Researcher: A lone tyrosine, the only one in the target, sits on a strand in a binding site rich in charged side chains. The target is an HMA domain-containing protein from Phycisphaerae, and the binder is an antibody Fv.

Target sequence: MERGPLIQVLEEMVGSTKELDLHMTGASETVELRNVEKVEALISQHGIRVTTKQNVIYIDASHVSMAWQTRL

Starting binder: VH: QVQLVQSGAEVKKPGASVKVSCKAFGYIFLFFPVHWVRQAPGQGLEWVGWINPIDGDTNYAQKFQGRVTMTRDTSISTAYMELSRLRSDDTAVYYCARLRGISGRLDIWGQGTMVTVSS VL: DIQMTQSPSSVSASVGDRVTIACRASESIDDDLNWYQQRPGKAPQLLIYAASRLQSGVPSRFSGSGSGTDFTLTINSLQPEDFATYYCQQGYSGSVTFGGGTKLEIK

Modelled complex:
């Protein structure tokens, strides 16, 4: 998945209760996102840092096969 | 198939240190933080802290600040918790557990490591 | 830190009974409340997450409700294997806290 569109989806979650499942290439389990507070493009071509209320999550956009919004 | 496997039981004297390992199987270790939770005999669950496997960042419960160190080795998908200056009230089962993003739930737990501190 | 208070500390019930266990947060945690079952000598197991969502593989006789500060776990038609201790846990902040536990004893 291209990084720009993924960042746009993540930024729309800031300050909301929206939920997003990221389907990772080669993995059987999704990365779950909720309570997003901050989204940062990393220096790398595909890297995204996502800060949530509970944690910090690092995403390689090139390994995201689908982003499914599970709660609006 | 998804599991966390911990190192074996430890018997320690007061003042010593203990290092417990937690190896991840069947999932991508880098995607999910690891929490450490302990339980003294006959007592409830007590949170010790967490580690983010990508950057090694940690957050410790105030009670353990200055005595606990959490590390990881990403090449073998393993998290570690080291507790120093042990005392008898550190006797507990120590669990590692995997965090998921929704609700901050701990969906997979290791089998536990009994640490006994006695003179 | 967010404090979690469970009640009762223990409950005695018969097979087939409906049991409710309460959990109260010291401040609003939205629905970031999880429930665990711990059988004697075993690690805790996740039952309910996000207040009301059933973990995969957990029987439908378990249910959860609540939001904000007040939460309940309900077991409908209690079974012998439900003899265990139950814990609530807030995941609202990066500093996880657990309730004190509720021991369920089968009469």
């Amino acid at each position: 998945m291209e990084r720009g569109p993924l960042i746009q989806v993540l930024e729309e979650m800031v300050g909301s209760t929206k939920e997003l499942d990221l389907h990772m290439t080669g993995a059987s389990e999704t990365v779950e996102l909720r309570n997003v507070e901050k989204v940062e493009a990393l220096i790398s071509q595909h890297g995204i840092r996502v800060t949530t209320k509970q944690n910090v999550i690092y995403i390689d956009a090139s390994h995201v096969s689908m982003a499914w919004q599970t709660r609006l | 198939q998804v599991q966390l496997v911990q190192s074996g039981a430890e018997v320690k004297k007061p003042g010593a240190s203990v290092k417990v390992s937690c190896k991840a199987f069947g999932y991508i270790f880098l995607f999910f933080p690891v929490h450490w939770v302990r339980q003294a005999p006959g007592q409830g669950l007590e949170w010790v802290g967490w580690i983010n496997p990508i950057d090694g960042d940690t957050n410790y419960a105030q009670k353990f600040q200055g005595r606990v160190t959490m590390t990881r080795d990403t090449s073998i998908s393993t998290a570690y918790m080291e507790l120093s200056r042990l005392r008898s009230d550190d006797t507990a089962v120590y669990y590692c557990a995997r965090l998921r993003g929704i609700s901050g739930r701990l969906d997979i737990w290791g089998q536990g490591t009994m640490v006994t501190v006695s003179s | 830190d967010i404090q979690m208070t469970q009640s009762p500390s223990s409950v005695s019930a018969s097979v087939g009974d409906r049991v409710t266990i309460a959990c109260r947060a010291s401040e609003s945690i939205d629905d970031d409340l999880n429930w665990y079952q711990q059988r004697p000598g075993k690690a805790p197991q996740l039952l309910i997450y996000a207040a009301s969502r059933l973990q995969s593989g957990v029987p439908s006789r378990f249910s959860g409700s609540g939001s904000g500060t007040d939460f309940t776990l309900t077991i409908n038609s209690l079974q012998p294997e439900d003899f265990a201790t139950y814990y609530c846990q807030q995941g609202y902040s990066g500093s996880v806290t657990f309730g004190g536990g509720t021991k369920l004893e089968i009469k």

Modeller: None of these binders has been made or assayed, so every structure and binding effect is a prediction. H: and L: mark the binder's heavy and light chains, and residues without a prefix belong to the target. Numbering runs sequentially along each chain.

Researcher: Does H:Gly101→Thr strengthen the binder's hold on the target?

Modeller: Yes, it strengthens predicted binding. This CDR-H3 glycine only grazes Glu32 and Gln54. Threonine hydrogen-bonds to Asn55 and the Glu32 backbone, and packs against Glu32 and Thr52. Next door, H:Ile102 gains contact with Arg34, while L:Tyr92 loses a backbone hydrogen bond to Gln54. With both a hydroxyl and a methyl group, threonine probably fills a partly polar space that glycine leaves open. This variant becomes the parent sequence, the best so far and the basis for comparison.

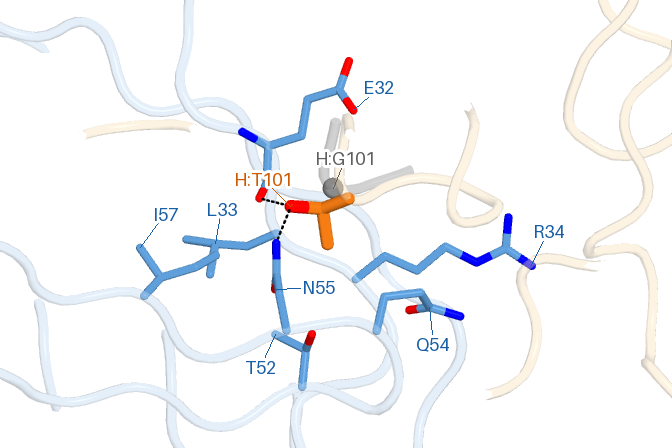
H:Gly101→Thr, with the old residue gray, the new one orange, and target residues including Glu32, Thr52 and Asn55 blue. These views use one predicted model apiece and draw its polar contacts as dashes; the description keeps to bonds found in a majority of the models.

Researcher: Is the L:Arg53→Asp variant expected to keep, gain or lose binding?

Modeller: It is likely to lose a great deal. The CDR-L2 arginine forms a salt bridge with Glu19, although it also lies near the positive Arg34 and Arg71. With aspartate, the binder has no reliable placement, so the new contacts are unknown. I infer that turning attraction to Glu19 into repulsion outweighs any relief near those arginines. The parent sequence stands.

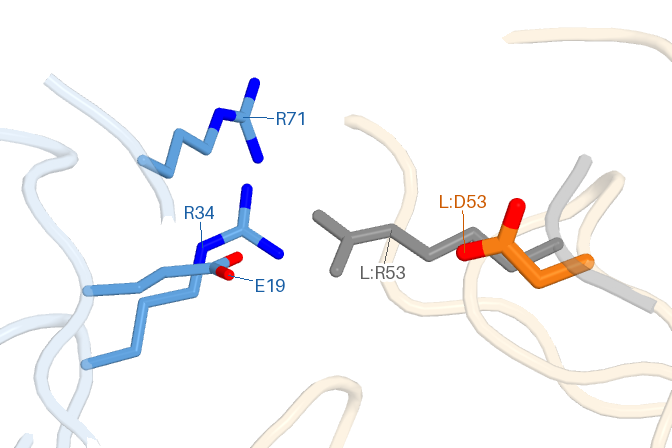
L:Arg53→Asp with target residues Glu19, Arg34 and Arg71.

Researcher: Is H:Leu99→Asn something I'd regret ordering, binding-wise?

Modeller: Probably, since predicted binding gets worse. Leucine in CDR-H3 rests against Asn55, which the new asparagine hardly reaches, and H:Thr101 loses its packing against Thr52. Although Asn55 is polar, it seems better served here by a snug nonpolar neighbour than by another amide. Leucine stays.

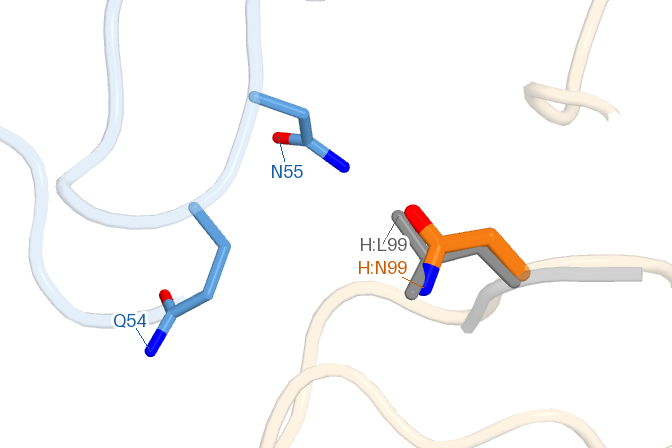
H:Leu99→Asn beside the target's Gln54 and Asn55.

Researcher: Does H:Arg105→Ser + L:Asp31→Arg leave binding unchanged?

Modeller: No, computed binding goes down sharply. In the parent sequence, H:Arg105 in CDR-H3 pairs with Glu32, and L:Asp31 in CDR-L1 pairs with Arg34 and Arg71. The variant's position on the target is too uncertain to read contacts from. Removing both sets of salt bridges while bringing a positive charge toward two arginines could explain the loss, but this trial cannot divide the blame. Neither substitution is kept.

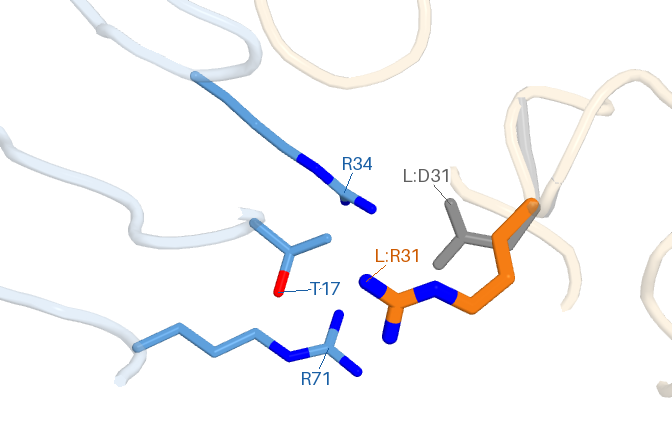
L:Asp31→Arg, overlaid on the parent's pose, with target residues Thr17, Arg34 and Arg71.

Researcher: Quick sanity check on H:Arg98→Met: gain, loss, or wash?

Modeller: A large predicted loss. This CDR-H3 arginine makes a salt bridge with Glu29 in a target loop, and no dependable binding arrangement emerges with methionine. Methionine is long but uncharged, so the charge probably matters, especially with the negative H:Asp107 also close to Glu29. Arginine stays.

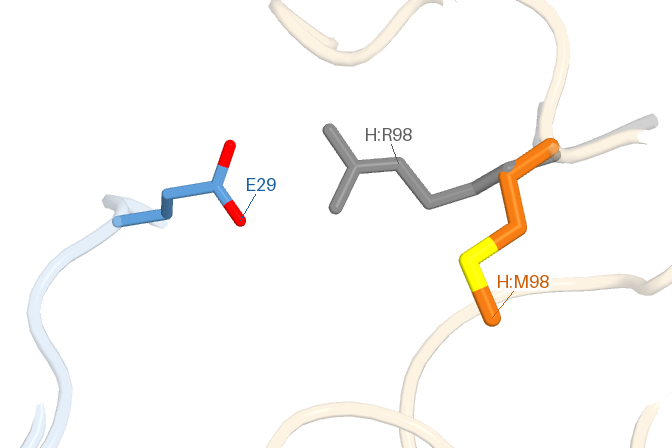
H:Arg98→Met, overlaid on the parent's pose, with the target's Glu29.

Researcher: Should H:Ile54→Tyr be avoided?

Modeller: No, it boosts predicted binding. Both side chains lie against Tyr58 from CDR-H2. Elsewhere, H:Thr101 gains packing against Asn55, and L:Tyr92 recovers its backbone hydrogen bond to Gln54. The local contact does not explain the gain, which may reflect a small resettling of the interface. Tyrosine joins the parent sequence.

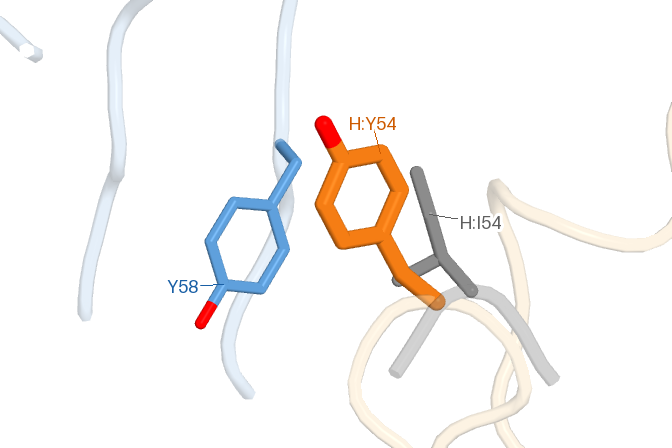
H:Ile54→Tyr beside the target's Tyr58.

Researcher: Does H:Phe31→Tyr + L:Tyr92→Asp tighten the binder's grip?

Modeller: Yes, modelled binding is stronger. In CDR-H1, tyrosine covers Met24 and Val31 just as phenylalanine does. In CDR-L3, aspartate keeps the packing against Lys53 and adds a salt bridge to it, giving up the backbone hydrogen bond to Gln54. The new charge pair is chemically sensible, but neither substitution appears alone, so the credit belongs to the pair. Both carry forward.

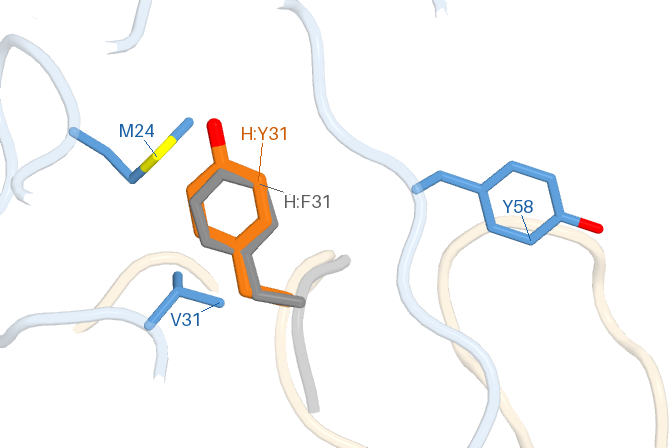
H:Phe31→Tyr with target residues Met24, Val31 and Tyr58.

Researcher: Would you expect H:Thr101→Ser + L:Ala50→Ile to keep, gain or lose binding?

Modeller: It is likely to lose binding. Serine hydrogen-bonds to Thr52 and Asn55, but lacks threonine's packing and its bond to the Glu32 backbone. In CDR-L2, isoleucine presses against Arg34, which alanine only brushes. L:Ser93 gains a backbone hydrogen bond with Lys53, while those from H:Ile102 to Glu32 and from L:Gly91 to Gln54 disappear. The missing methyl could loosen the fit, or the bulkier isoleucine could shift it. The parent sequence takes neither.

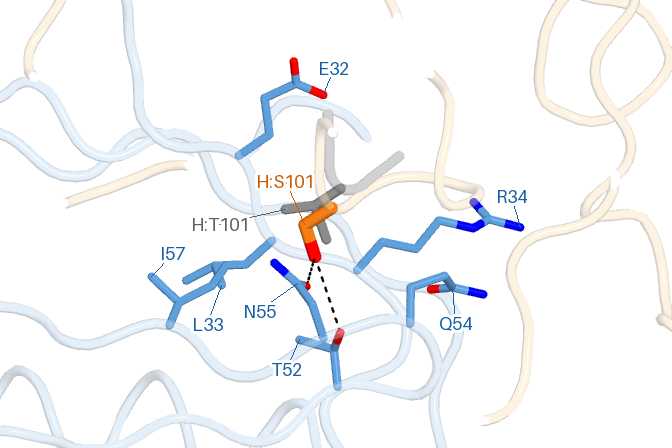
H:Thr101→Ser among target residues including Glu32, Thr52 and Asn55.

Researcher: Would I regret ordering H:Pro33→Asn?

Modeller: No, it is predicted to improve binding. In the parent sequence this CDR-H1 proline only skims Asn55, and asparagine makes similarly faint contact with Asn55 and Val56. Those contacts do not account for the gain. Releasing proline's backbone constraint might help the loop settle, but that is conjecture. Asparagine carries forward.

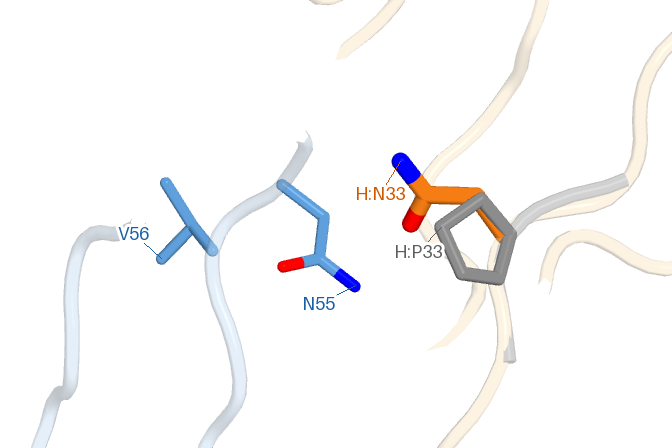
H:Pro33→Asn near the target's Asn55 and Val56.

Researcher: Does H:Ile28→Leu leave binding unchanged?

Modeller: Yes, essentially unchanged in the prediction. Isoleucine in CDR-H1 sits against Ala27, and leucine reaches Met24 as well. The two are equally sized and nonpolar, and either seems adequate for this hydrophobic patch. The parent sequence keeps isoleucine.

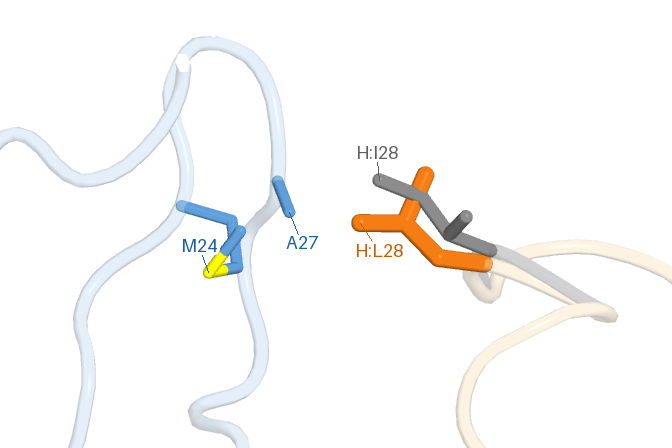
H:Ile28→Leu with target residues Met24 and Ala27.

Researcher: Is H:Phe32→Leu a gain, a loss, or a wash?

Modeller: A predicted wash. This CDR-H1 phenylalanine has only a glancing contact with Thr30, and leucine has no consistent target partner. There is apparently little to lose at the interface. Phenylalanine stays.

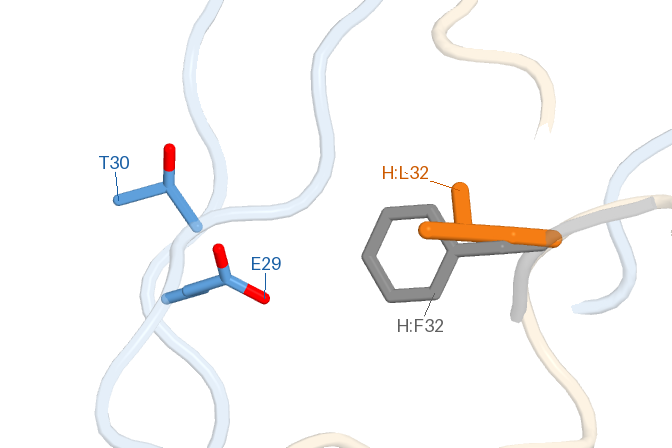
H:Phe32→Leu near the target's Glu29 and Thr30.

Researcher: Should I steer clear of L:Asp31→Lys?

Modeller: Not necessarily; it is computed to be neutral. Aspartate's salt bridge with Arg34 goes, lysine finds no lasting contact, and L:Asp32 loses its salt bridge with Lys53. The contacts alone would suggest a cost. Perhaps these pairs contribute little overall, as often happens when water competes for the charges. Aspartate is retained.

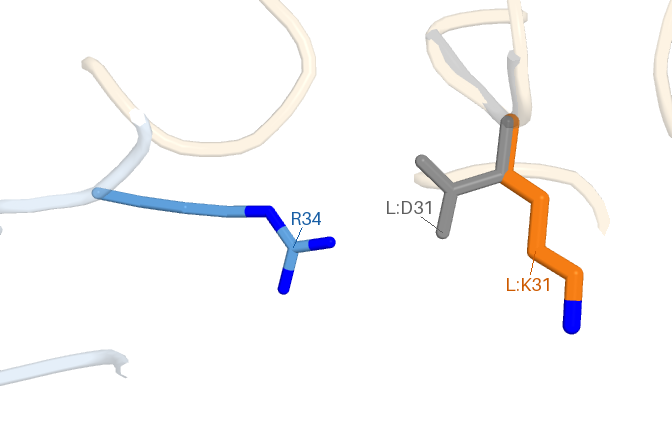
L:Asp31→Lys with the target's Arg34.

Researcher: Does L:Ser93→Thr strengthen the hold on the target?

Modeller: No, predicted binding stays roughly where it is. Either CDR-L3 residue makes only marginal contact with Lys53 and Gln54, so the extra methyl seems to find little use. L:Asp92 loses its packing against Lys53 without evident cost. Serine stays.

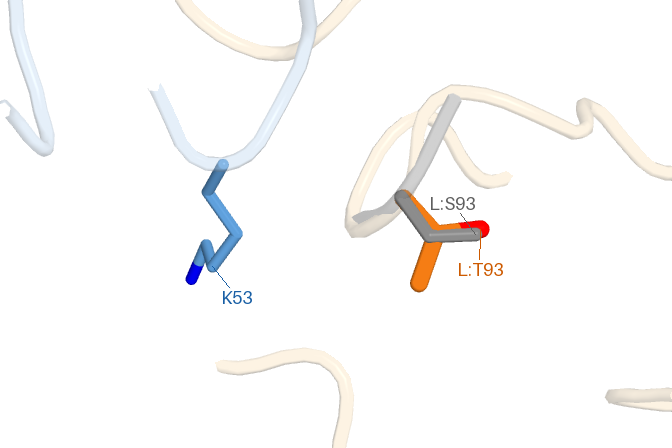
L:Ser93→Thr near the target's Lys53.

Researcher: Is H:Tyr54→Arg expected to keep, gain or lose binding?

Modeller: It is likely to keep it. Arginine lies against Tyr58 as tyrosine does, which suggests that this contact does not require two aromatic rings. The parent sequence keeps tyrosine.

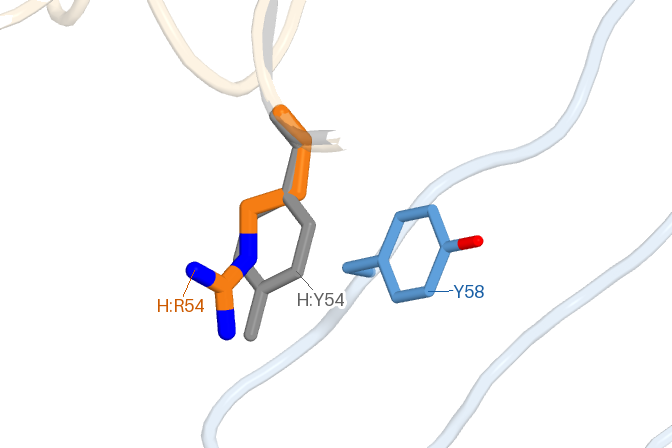
H:Tyr54→Arg beside the target's Tyr58.

Researcher: Is H:Asn52→Phe + L:Asp30→Tyr an order I'd regret?

Modeller: Probably; modelled binding gets far worse. In CDR-H2, asparagine's hydrogen bond to the Val56 backbone gives way to phenylalanine packing against Val56 and Tyr58, and H:Asp55 loses both its hydrogen bond and its packing with Tyr58. In CDR-L1, a salt bridge with Lys53 becomes a faint tyrosine contact. Bulky rings seem a poor exchange for these polar interactions, though either substitution could dominate the loss. Both are dropped.

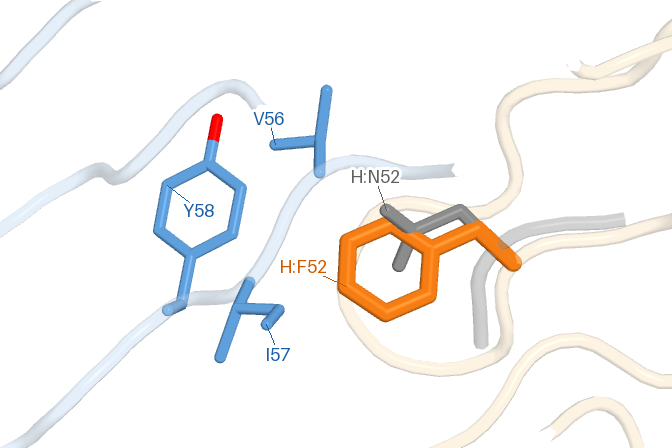
H:Asn52→Phe with target residues Val56, Ile57 and Tyr58.

Researcher: Is binding unchanged with H:Tyr54→Val?

Modeller: Yes, it is expected to be about the same. Even the small valine packs against Tyr58. Tyrosine, arginine and valine thus fare alike, and neither size nor aromaticity explains tyrosine's earlier advantage over isoleucine, which arises in a different parent sequence. Tyrosine stays.

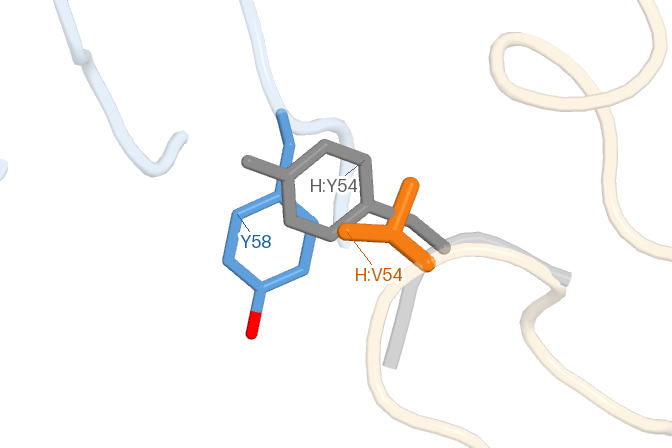
H:Tyr54→Val next to the target's Tyr58.

Researcher: Quick check on H:Arg105→Tyr: gain, loss, or wash?

Modeller: A wash, as modelled. Tyrosine gives up the salt bridge and scarcely meets Glu32. That glutamate also loses packing from H:Arg100 and H:Thr101 and a backbone hydrogen bond from H:Ile102. A new salt bridge between L:Asp32 and Arg34 may compensate, but the contacts do not fully explain the tolerance. Arginine is retained.

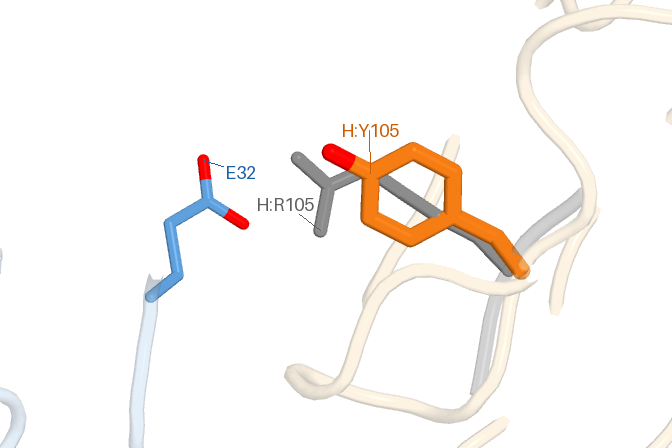
H:Arg105→Tyr with the target's Glu32.

Researcher: Should L:Gly94→Glu be avoided?

Modeller: Not necessarily; the prediction is neutral. This CDR-L3 glycine brushes Lys53 and Gln54, and glutamate extends that light contact to Asn55 and Val56. It forms no salt bridge with Lys53, which may be why the charge adds nothing. Glycine stays.

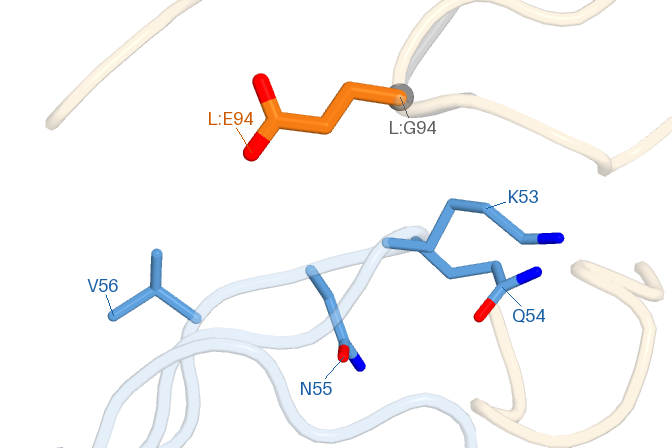
L:Gly94→Glu with target residues Lys53, Gln54, Asn55 and Val56.

Researcher: Which design ranks best overall?

Modeller: The one carrying H:Phe31→Tyr + H:Pro33→Asn + H:Ile54→Tyr + H:Gly101→Thr + L:Tyr92→Asp. Its predicted binding is far better than that of the starting binder, and its interface is modelled with confidence.

Its sequence: VH: QVQLVQSGAEVKKPGASVKVSCKAFGYIFLYFNVHWVRQAPGQGLEWVGWINPYDGDTNYAQKFQGRVTMTRDTSISTAYMELSRLRSDDTAVYYCARLRTISGRLDIWGQGTMVTVSS VL: DIQMTQSPSSVSASVGDRVTIACRASESIDDDLNWYQQRPGKAPQLLIYAASRLQSGVPSRFSGSGSGTDFTLTINSLQPEDFATYYCQQGDSGSVTFGGGTKLEIK

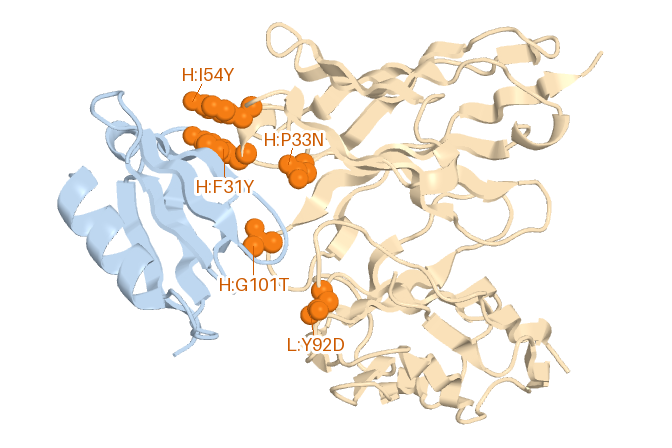
The whole final complex, with the target pale blue, the binder pale orange, and side chains that differ from the start as orange spheres.

Researcher: What does this target want from a binder?

Modeller: The predictions favour a CDR-H3 that combines positive charge with a close fit. H:Arg98 pairs with Glu29, H:Leu99 lies against Asn55, and H:Thr101 offers both packing and hydrogen bonds around Glu32, Thr52 and Asn55. H:Arg100 bridges Glu29 and Glu32, and H:Ile102 packs against Glu19, Glu32 and Arg34, though no trial varies those two.

On the light chain, they favour a positive L:Arg53 facing Glu19. The best design also has acidic L:Asp30 and L:Asp92 around Lys53, an aromatic H:Tyr31 over Met24 and Val31, and a small polar H:Asn52 at the Val56 backbone, each supported only by paired substitutions. H:Asn33 is preferred to proline for unclear reasons, while the contact from H:Tyr54 to Tyr58 accepts quite different side chains.

The predictions argue against removing the charge of H:Arg98, reversing that of L:Arg53, putting an amide in place of H:Leu99, or replacing H:Asn52 and L:Asp30 together with rings. H:Arg105 and L:Asp31 each tolerate a substitution alone, yet a different pair of replacements fares badly in an earlier parent sequence, so the safer course is to avoid giving up both salt bridges at once.